The target was the ribosomal processing cysteine protease Prp from Dethiosulfovibrio. The site was a largely helical, hydrophobic surface with polar residues and loops at its edges, and an 88-residue minibinder lay against it through its first and third helices.

Target sequence: MTKVVISRRNGLIYALSVEGHSGYAPSGEDIVCAAVTTLVQALHIGLSDVLGNPVDSCVDQENTKIALEWHGISPEVQAIAATICESFRALAETYPENVQLVEVQEDAS

Starting binder: SEERKERIKRAVERLIRLTYAILRASRDELGEEAYEELMSELDSIVEEFYEAVESEDGDDLAEKAAIYTIALAVFVVLILRVAERRQQ

All structures and outcomes here were computed rather than measured, and real binding may differ. Each step mutated the best design so far, called the parent, and was compared with it.

Step 1 was T69F, on the binder's third helix, where threonine rested against the target's A42. The variant's predicted grip loosened sharply, and no reliable pose emerged. A phenyl ring probably needed more room than this spot offered.

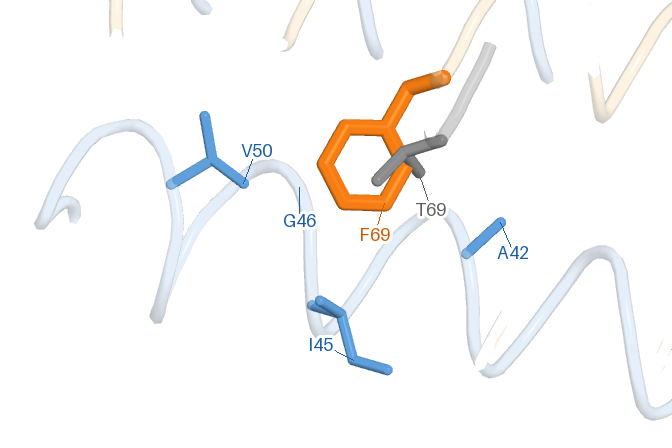
T69F near target A42, I45, G46 and V50, with the old side chain gray, the new one orange and target residues blue, as in all close-ups. The close-ups each come from a single predicted structure, whose polar contacts are dashed; some don't hold up in repeat predictions, and the text doesn't count them.

Step 2 tried A25S on the first helix, where alanine only grazed the target's I31. Predicted affinity held about level, and the parent stayed. Serine also just brushed I31, suggesting that a small hydroxyl mattered little here.

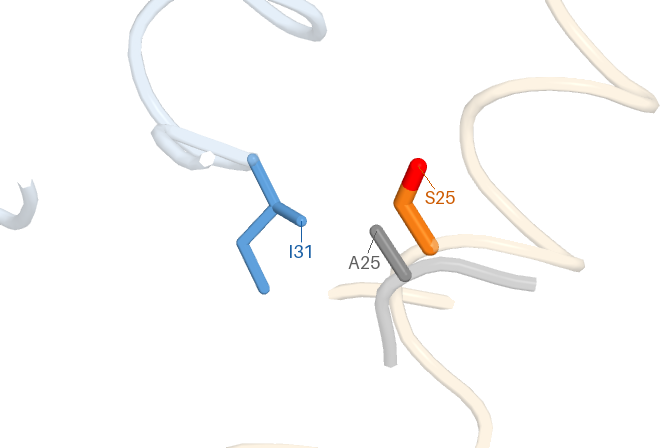
A25S beside target I31.

Step 3 combined L18Y+E29N+A73S. The binder's L18 lay against target T38, its E29 skimmed target Y24, and its A73 lightly touched target L39, A42 and I84. According to the model, binding decreased greatly. No trustworthy pose remained. Tyrosine's bulk or a hydroxyl in hydrophobic surroundings could have been responsible, but neither was tested alone.

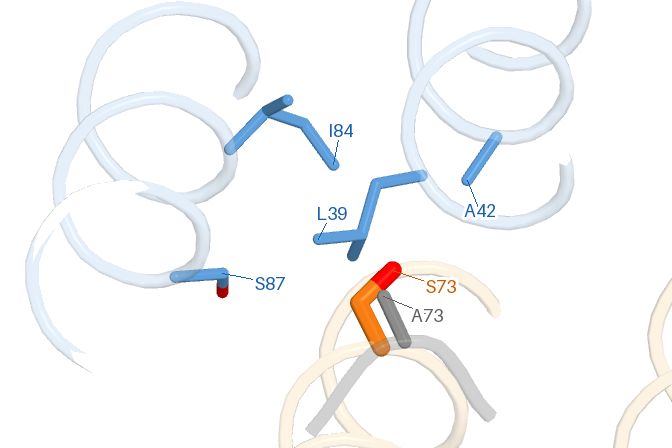
A73S among target L39, A42, I84 and S87.

Step 4 made R14I on the first helix, where arginine had only slight contact with the target's Q41 and I45. The modelled grip tightened greatly, and this variant became the parent. Isoleucine packed against I45, and binder A65 settled against target V50. A compact, branched hydrocarbon probably covered I45 better than a flexible, charged side chain had.

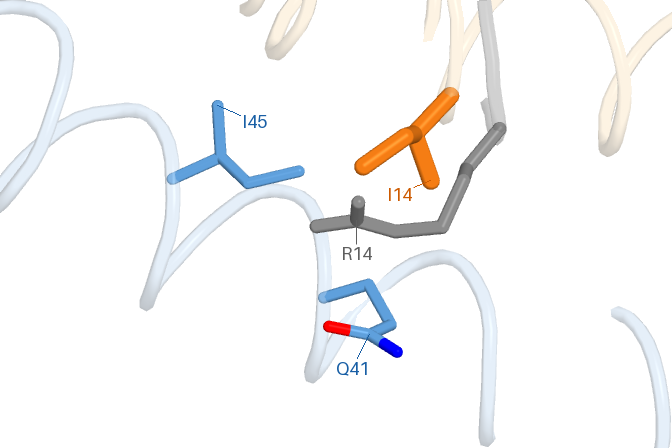
R14I beside target Q41 and I45.

Step 5 introduced I22L+L80E+R81E. The binder's I22 met target A34 and T38, its L80 nestled among target I31, V32, A35, L91 and Y95, and its R81 leaned on target T94. Predicted affinity worsened drastically, with no dependable pose. Burying a carboxylate in the hydrophobic pocket around L80 was a plausible cause, though the mutations were not separated.

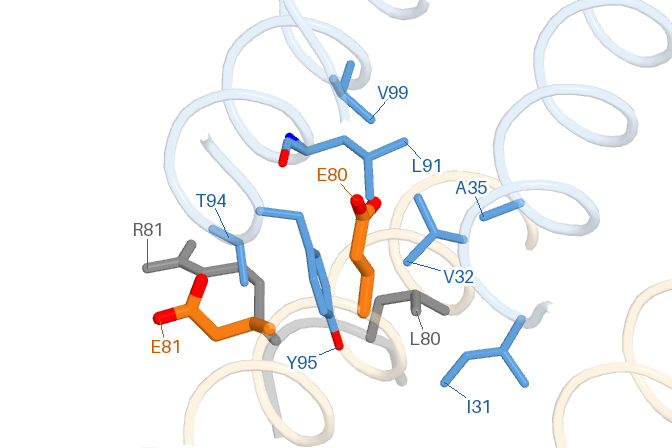
L80E and R81E laid onto the parent's pose, near target I31, V32, A35, L91, T94 and Y95.

Step 6 paired R7L+R81H. In this parent, R7 hardly reached the target's D49, while R81 lay against target T94. The model predicted much weaker binding and could not place the binder reliably. Histidine may have been a poor substitute for arginine's long stem, but the old contacts did little to explain so large a loss.

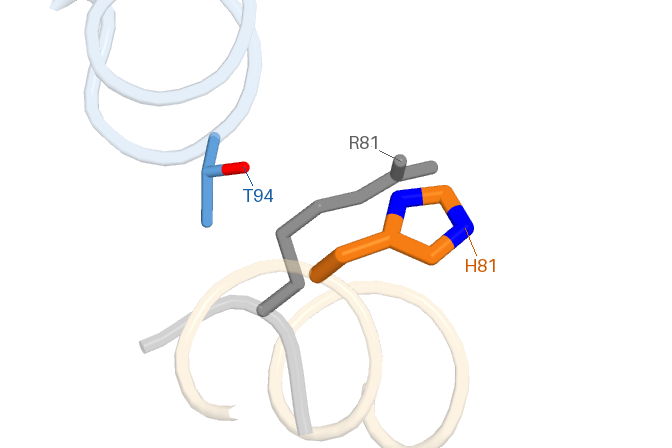
R81H beside target T94.

Step 7 tested A25L+I70M. A25 grazed the target's I31, and I70, on the third helix, packed against target I80 and T83. The computed grip became much tighter, and both mutations were carried forward. L25 pressed against target E29 and I31, while M70 kept the old contacts and reached target A79. Binder E84 also gained a backbone hydrogen bond with target Y95, although binder V77 lost its packing with target L39. The longer side chains probably covered more hydrophobic surface.

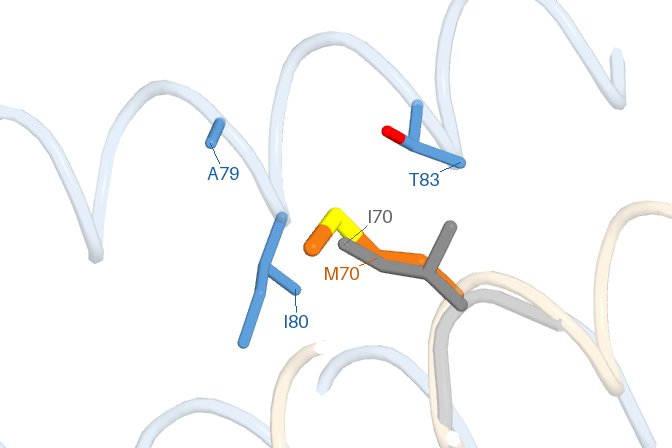
I70M against target A79, I80 and T83.

Step 8 brought A11G+I22L+S26A to the first helix. A11 contacted the target's I45 and D49, I22 met target A34 and T38, and S26 brushed target I31. Predicted affinity improved, making this the parent. G11 retained only faint contact, while L22 lay against target I31, A34 and A35, and A26 packed on I31. Binder R7 and E29 settled against target D49 and Y24, respectively. The helix may have seated better, though no mutation could be credited individually.

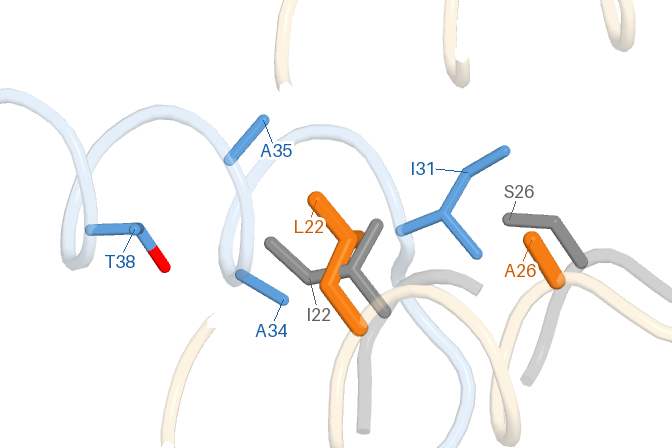
I22L and S26A near target I31, A34, A35 and T38.

Step 9 was L15F+L80F. L15 lay across the target's Q41, A42 and I45, and L80 filled the pocket between target I31 and Y95. According to the model, binding fell steeply, and the pose became uncertain. Both mutations preserved hydrophobicity, so the size or flatness of the rings was the likelier problem, at either position or both.

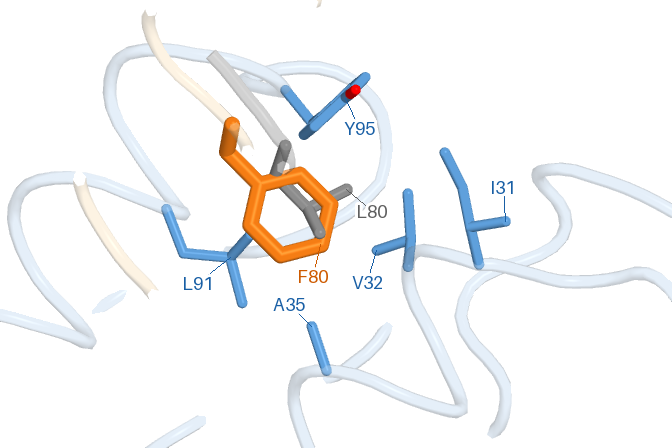
L80F among target I31, V32, A35, L91 and Y95.

Step 10 restored two starting residues with L25A+A26S. L25 touched the target's E29 and I31, and A26 also touched I31. The predicted grip neither tightened nor loosened appreciably, so the parent stayed. S26 still packed against I31, but A25 merely grazed it, and binder E29 lost its packing and hydrogen bond with target Y24. These edge contacts seemed dispensable, hinting that the earlier gains owed more to I70M and to A11G or I22L.

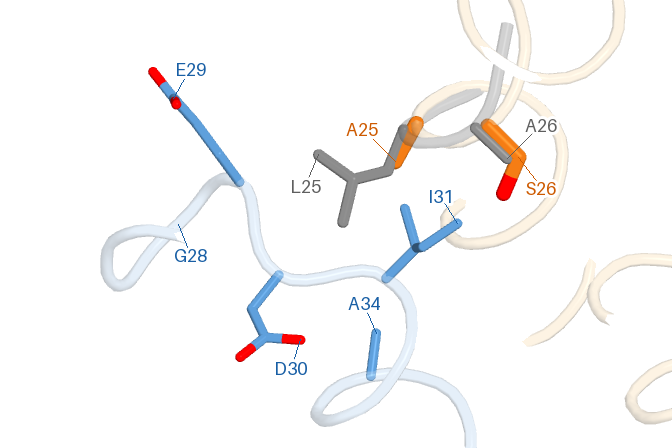
L25A and A26S near target G28, E29, D30, I31 and A34.

Step 11 made L80Y alone. Besides filling its pocket, L80 formed a backbone hydrogen bond with the target's Y95. Computed affinity worsened greatly. The binder shifted, leaving tyrosine just skimming target L91, T94 and Y95, while binder L22 and A26 lost their packing with target I31. The pocket apparently could not accept a large ring tipped with a hydroxyl.

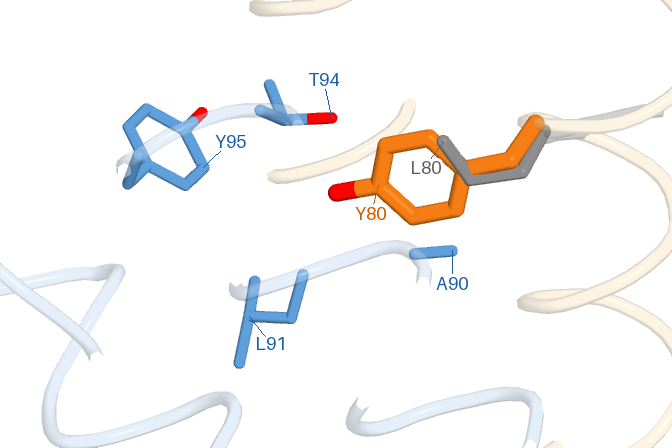
L80Y near target A90, L91, T94 and Y95, with the parent laid onto the new pose.

Step 12 combined R7K+A66D+E84A. R7 formed a salt bridge with the target's D49, A66 lightly touched target V50, L51 and I80, and binder E84 lay against target T94 and Y95. The model predicted weaker binding. Lysine preserved the salt bridge, but D66 put a charge against the hydrophobic I80, and A84 lost both the T94 contact and the backbone hydrogen bond with Y95. Either of the latter mutations could explain the decline.

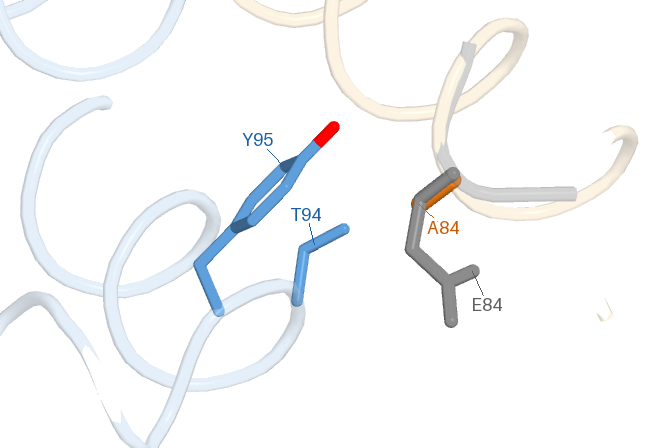
E84A beside target T94 and Y95.

Step 13 tried I8R+E29F+A66L. I8 rested on the target's V50, binder E29 hydrogen-bonded to target Y24, and A66 skimmed target V50, L51 and I80. The modelled grip stayed much the same, and the parent was kept. R8 hydrogen-bonded to the V50 backbone, F29 packed against target Y24 and I31, and L66 reached target L51 and E76. However, the Y24 hydrogen bond disappeared, as did binder L18's packing with target T38, so gains and losses may have cancelled.

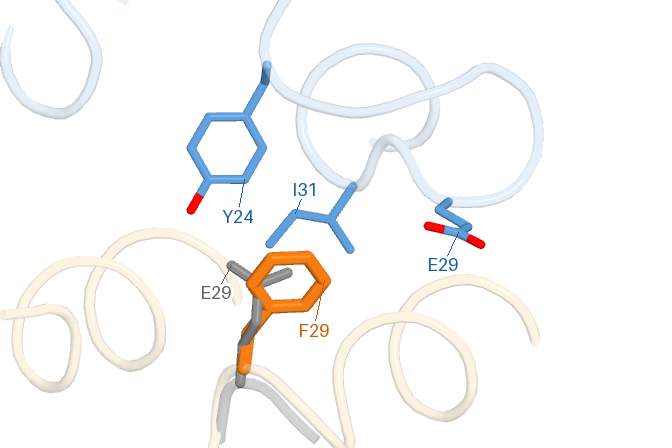
E29F near target Y24, E29 and I31.

Step 14 introduced L22W+A73Y+A83V. L22 sat against the target's I31, A34 and A35, A73 brushed target L39, I84 and S87, and A83 grazed target I31 and Y95. Predicted affinity dropped sharply, and no credible pose was found. Every mutation added bulk, which probably kept the helices from lying close to the target.

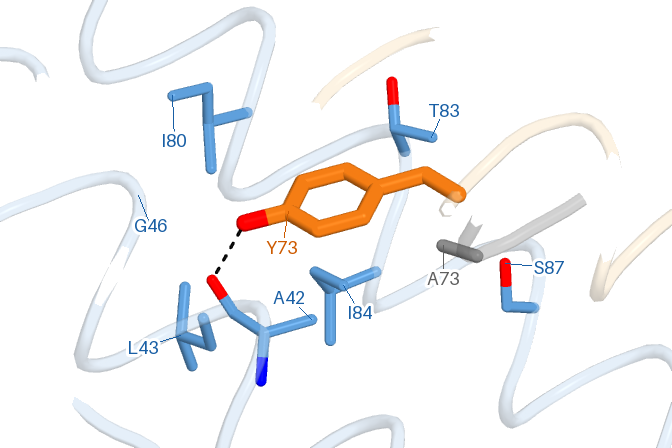
A73Y near target A42, L43, I80, T83, I84 and S87.

Step 15 paired L25Y+A65P. L25 contacted the target's E29 and I31, and A65, on the third helix, contacted target V50. According to the model, binding decreased greatly. The binder moved, neither new residue kept steady contact, and binder L15, L18 and L22 all lost some packing. Proline, which lacks a backbone NH, may have distorted the helix, though tyrosine could also have contributed.

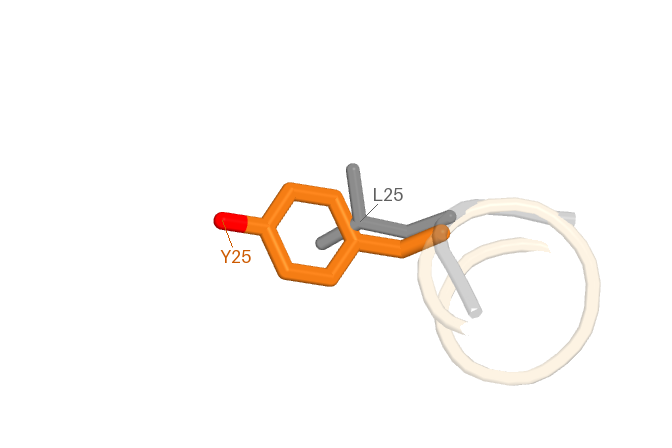
L25Y with the parent laid onto the new pose, and no target residue near enough to draw.

Step 16 tested I8L+L15A+L80M. I8 touched the target's V50, L15 covered target Q41, A42 and I45, and L80 occupied its pocket. The predicted grip loosened markedly. L8 and M80 reproduced the old contacts, whereas A15 only grazed I45. Binder E29 and M70 also lost touch with target Y24 and A79, respectively. A gap left by shortening L15 was the likeliest cause, although this mutation was not isolated.

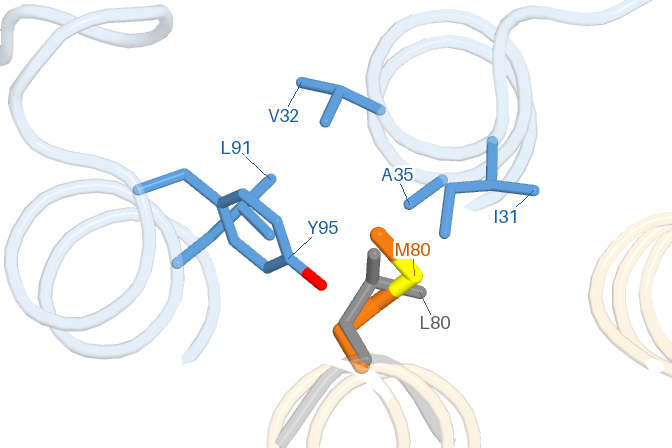
L80M among target I31, V32, A35, L91 and Y95.

Step 17 was R7K+L80Q, replacing the salt-bridge partner of the target's D49 and the leucine in the pocket by target Y95. Modelled affinity worsened greatly. K7 had no steady contact, and Q80 lay against target I45, away from the pocket. Since lysine had preserved the salt bridge in step 12, the polar amide was the stronger suspect.

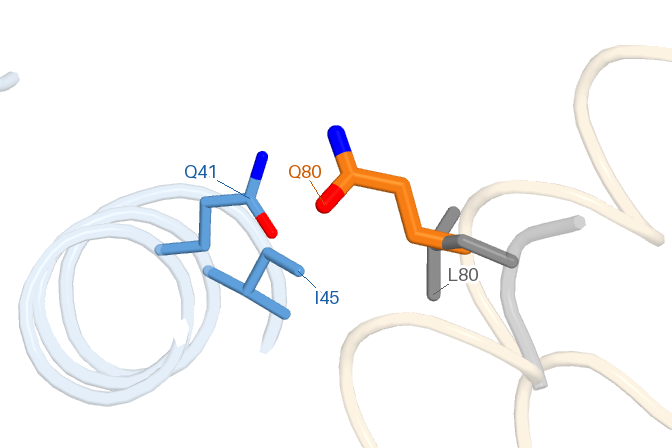
L80Q near target Q41 and I45, with the parent laid onto the new pose.

Step 18 made R7S alone, at the arginine that packed against and paired with the target's D49. The model left binding essentially unaffected, and the parent stayed. Serine hardly touched D49, but binder R4 formed hydrogen bonds to the backbone of target D49 and V50. The salt bridge appeared expendable, perhaps because R4 compensated.

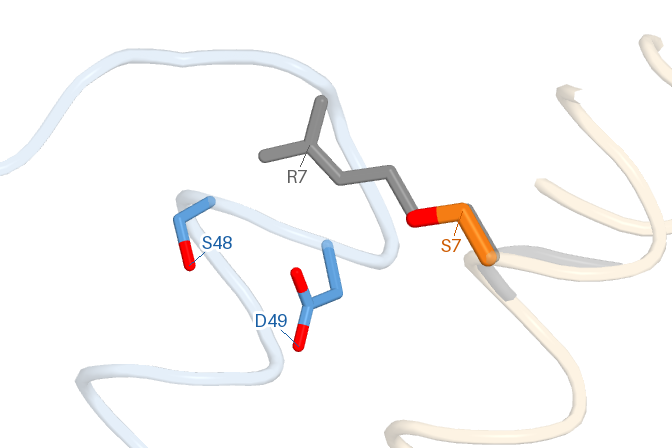
R7S beside target S48 and D49.

Step 19 tried A65G, where alanine rested against the target's V50. The predicted grip was about unchanged, and the parent was retained. Glycine kept only a slight touch on V50, suggesting that alanine's methyl group contributed little.

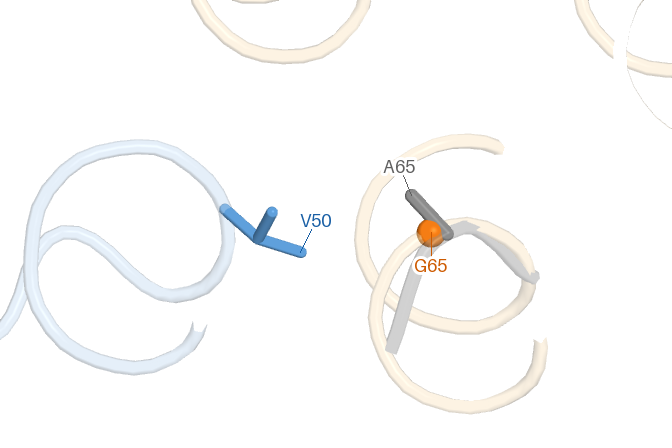
A65G beside target V50.

The best design overall came from step 8 and carried A11G+R14I+I22L+A25L+S26A+I70M. It had a confidently modelled interface and was predicted to bind far better than the starting binder.

Final binder: SEERKERIKRGVEILIRLTYALLRLARDELGEEAYEELMSELDSIVEEFYEAVESEDGDDLAEKAAIYTMALAVFVVLILRVAERRQQ

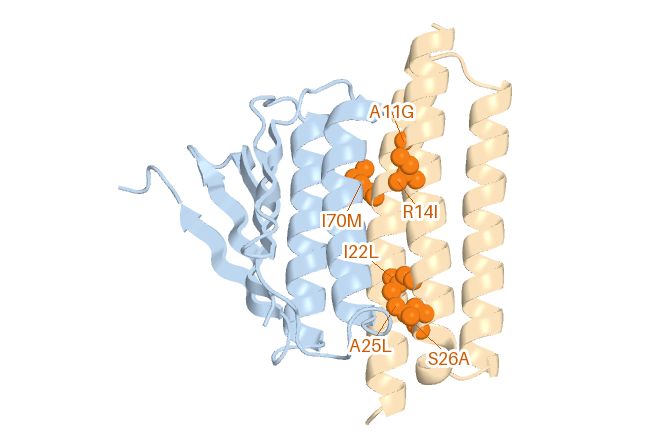
The final complex, with the target pale blue, the binder pale orange and side chains that differ from the start as orange spheres.

For this target, the predictions favored closely fitted aliphatic side chains on both contacting helices. They favored leucine at binder position 80, in the pocket formed by target I31, V32, A35, L91 and Y95. On the first helix, they favored isoleucine at 14 against target I45, the clearest single gain, and the best design had leucines at 15, 18 and 22 along the target helix running from I31 to I45. On the third helix, methionine at 70 suited target A79, I80 and T83, small residues at 69 and 73 appeared to allow a close approach, and R81 and E84 covered target T94 and Y95. Binder positions 7, 25, 26, 29 and 65 tolerated some substitutions, and extra edge contacts did not necessarily help.

The predictions disfavored aromatic rings at binder positions 69 and 80. With less certainty, because the mutations came in groups, they also argued against polar or charged residues at 80, rings at 15, 18, 22 or 73, shortening L15, and proline at 65.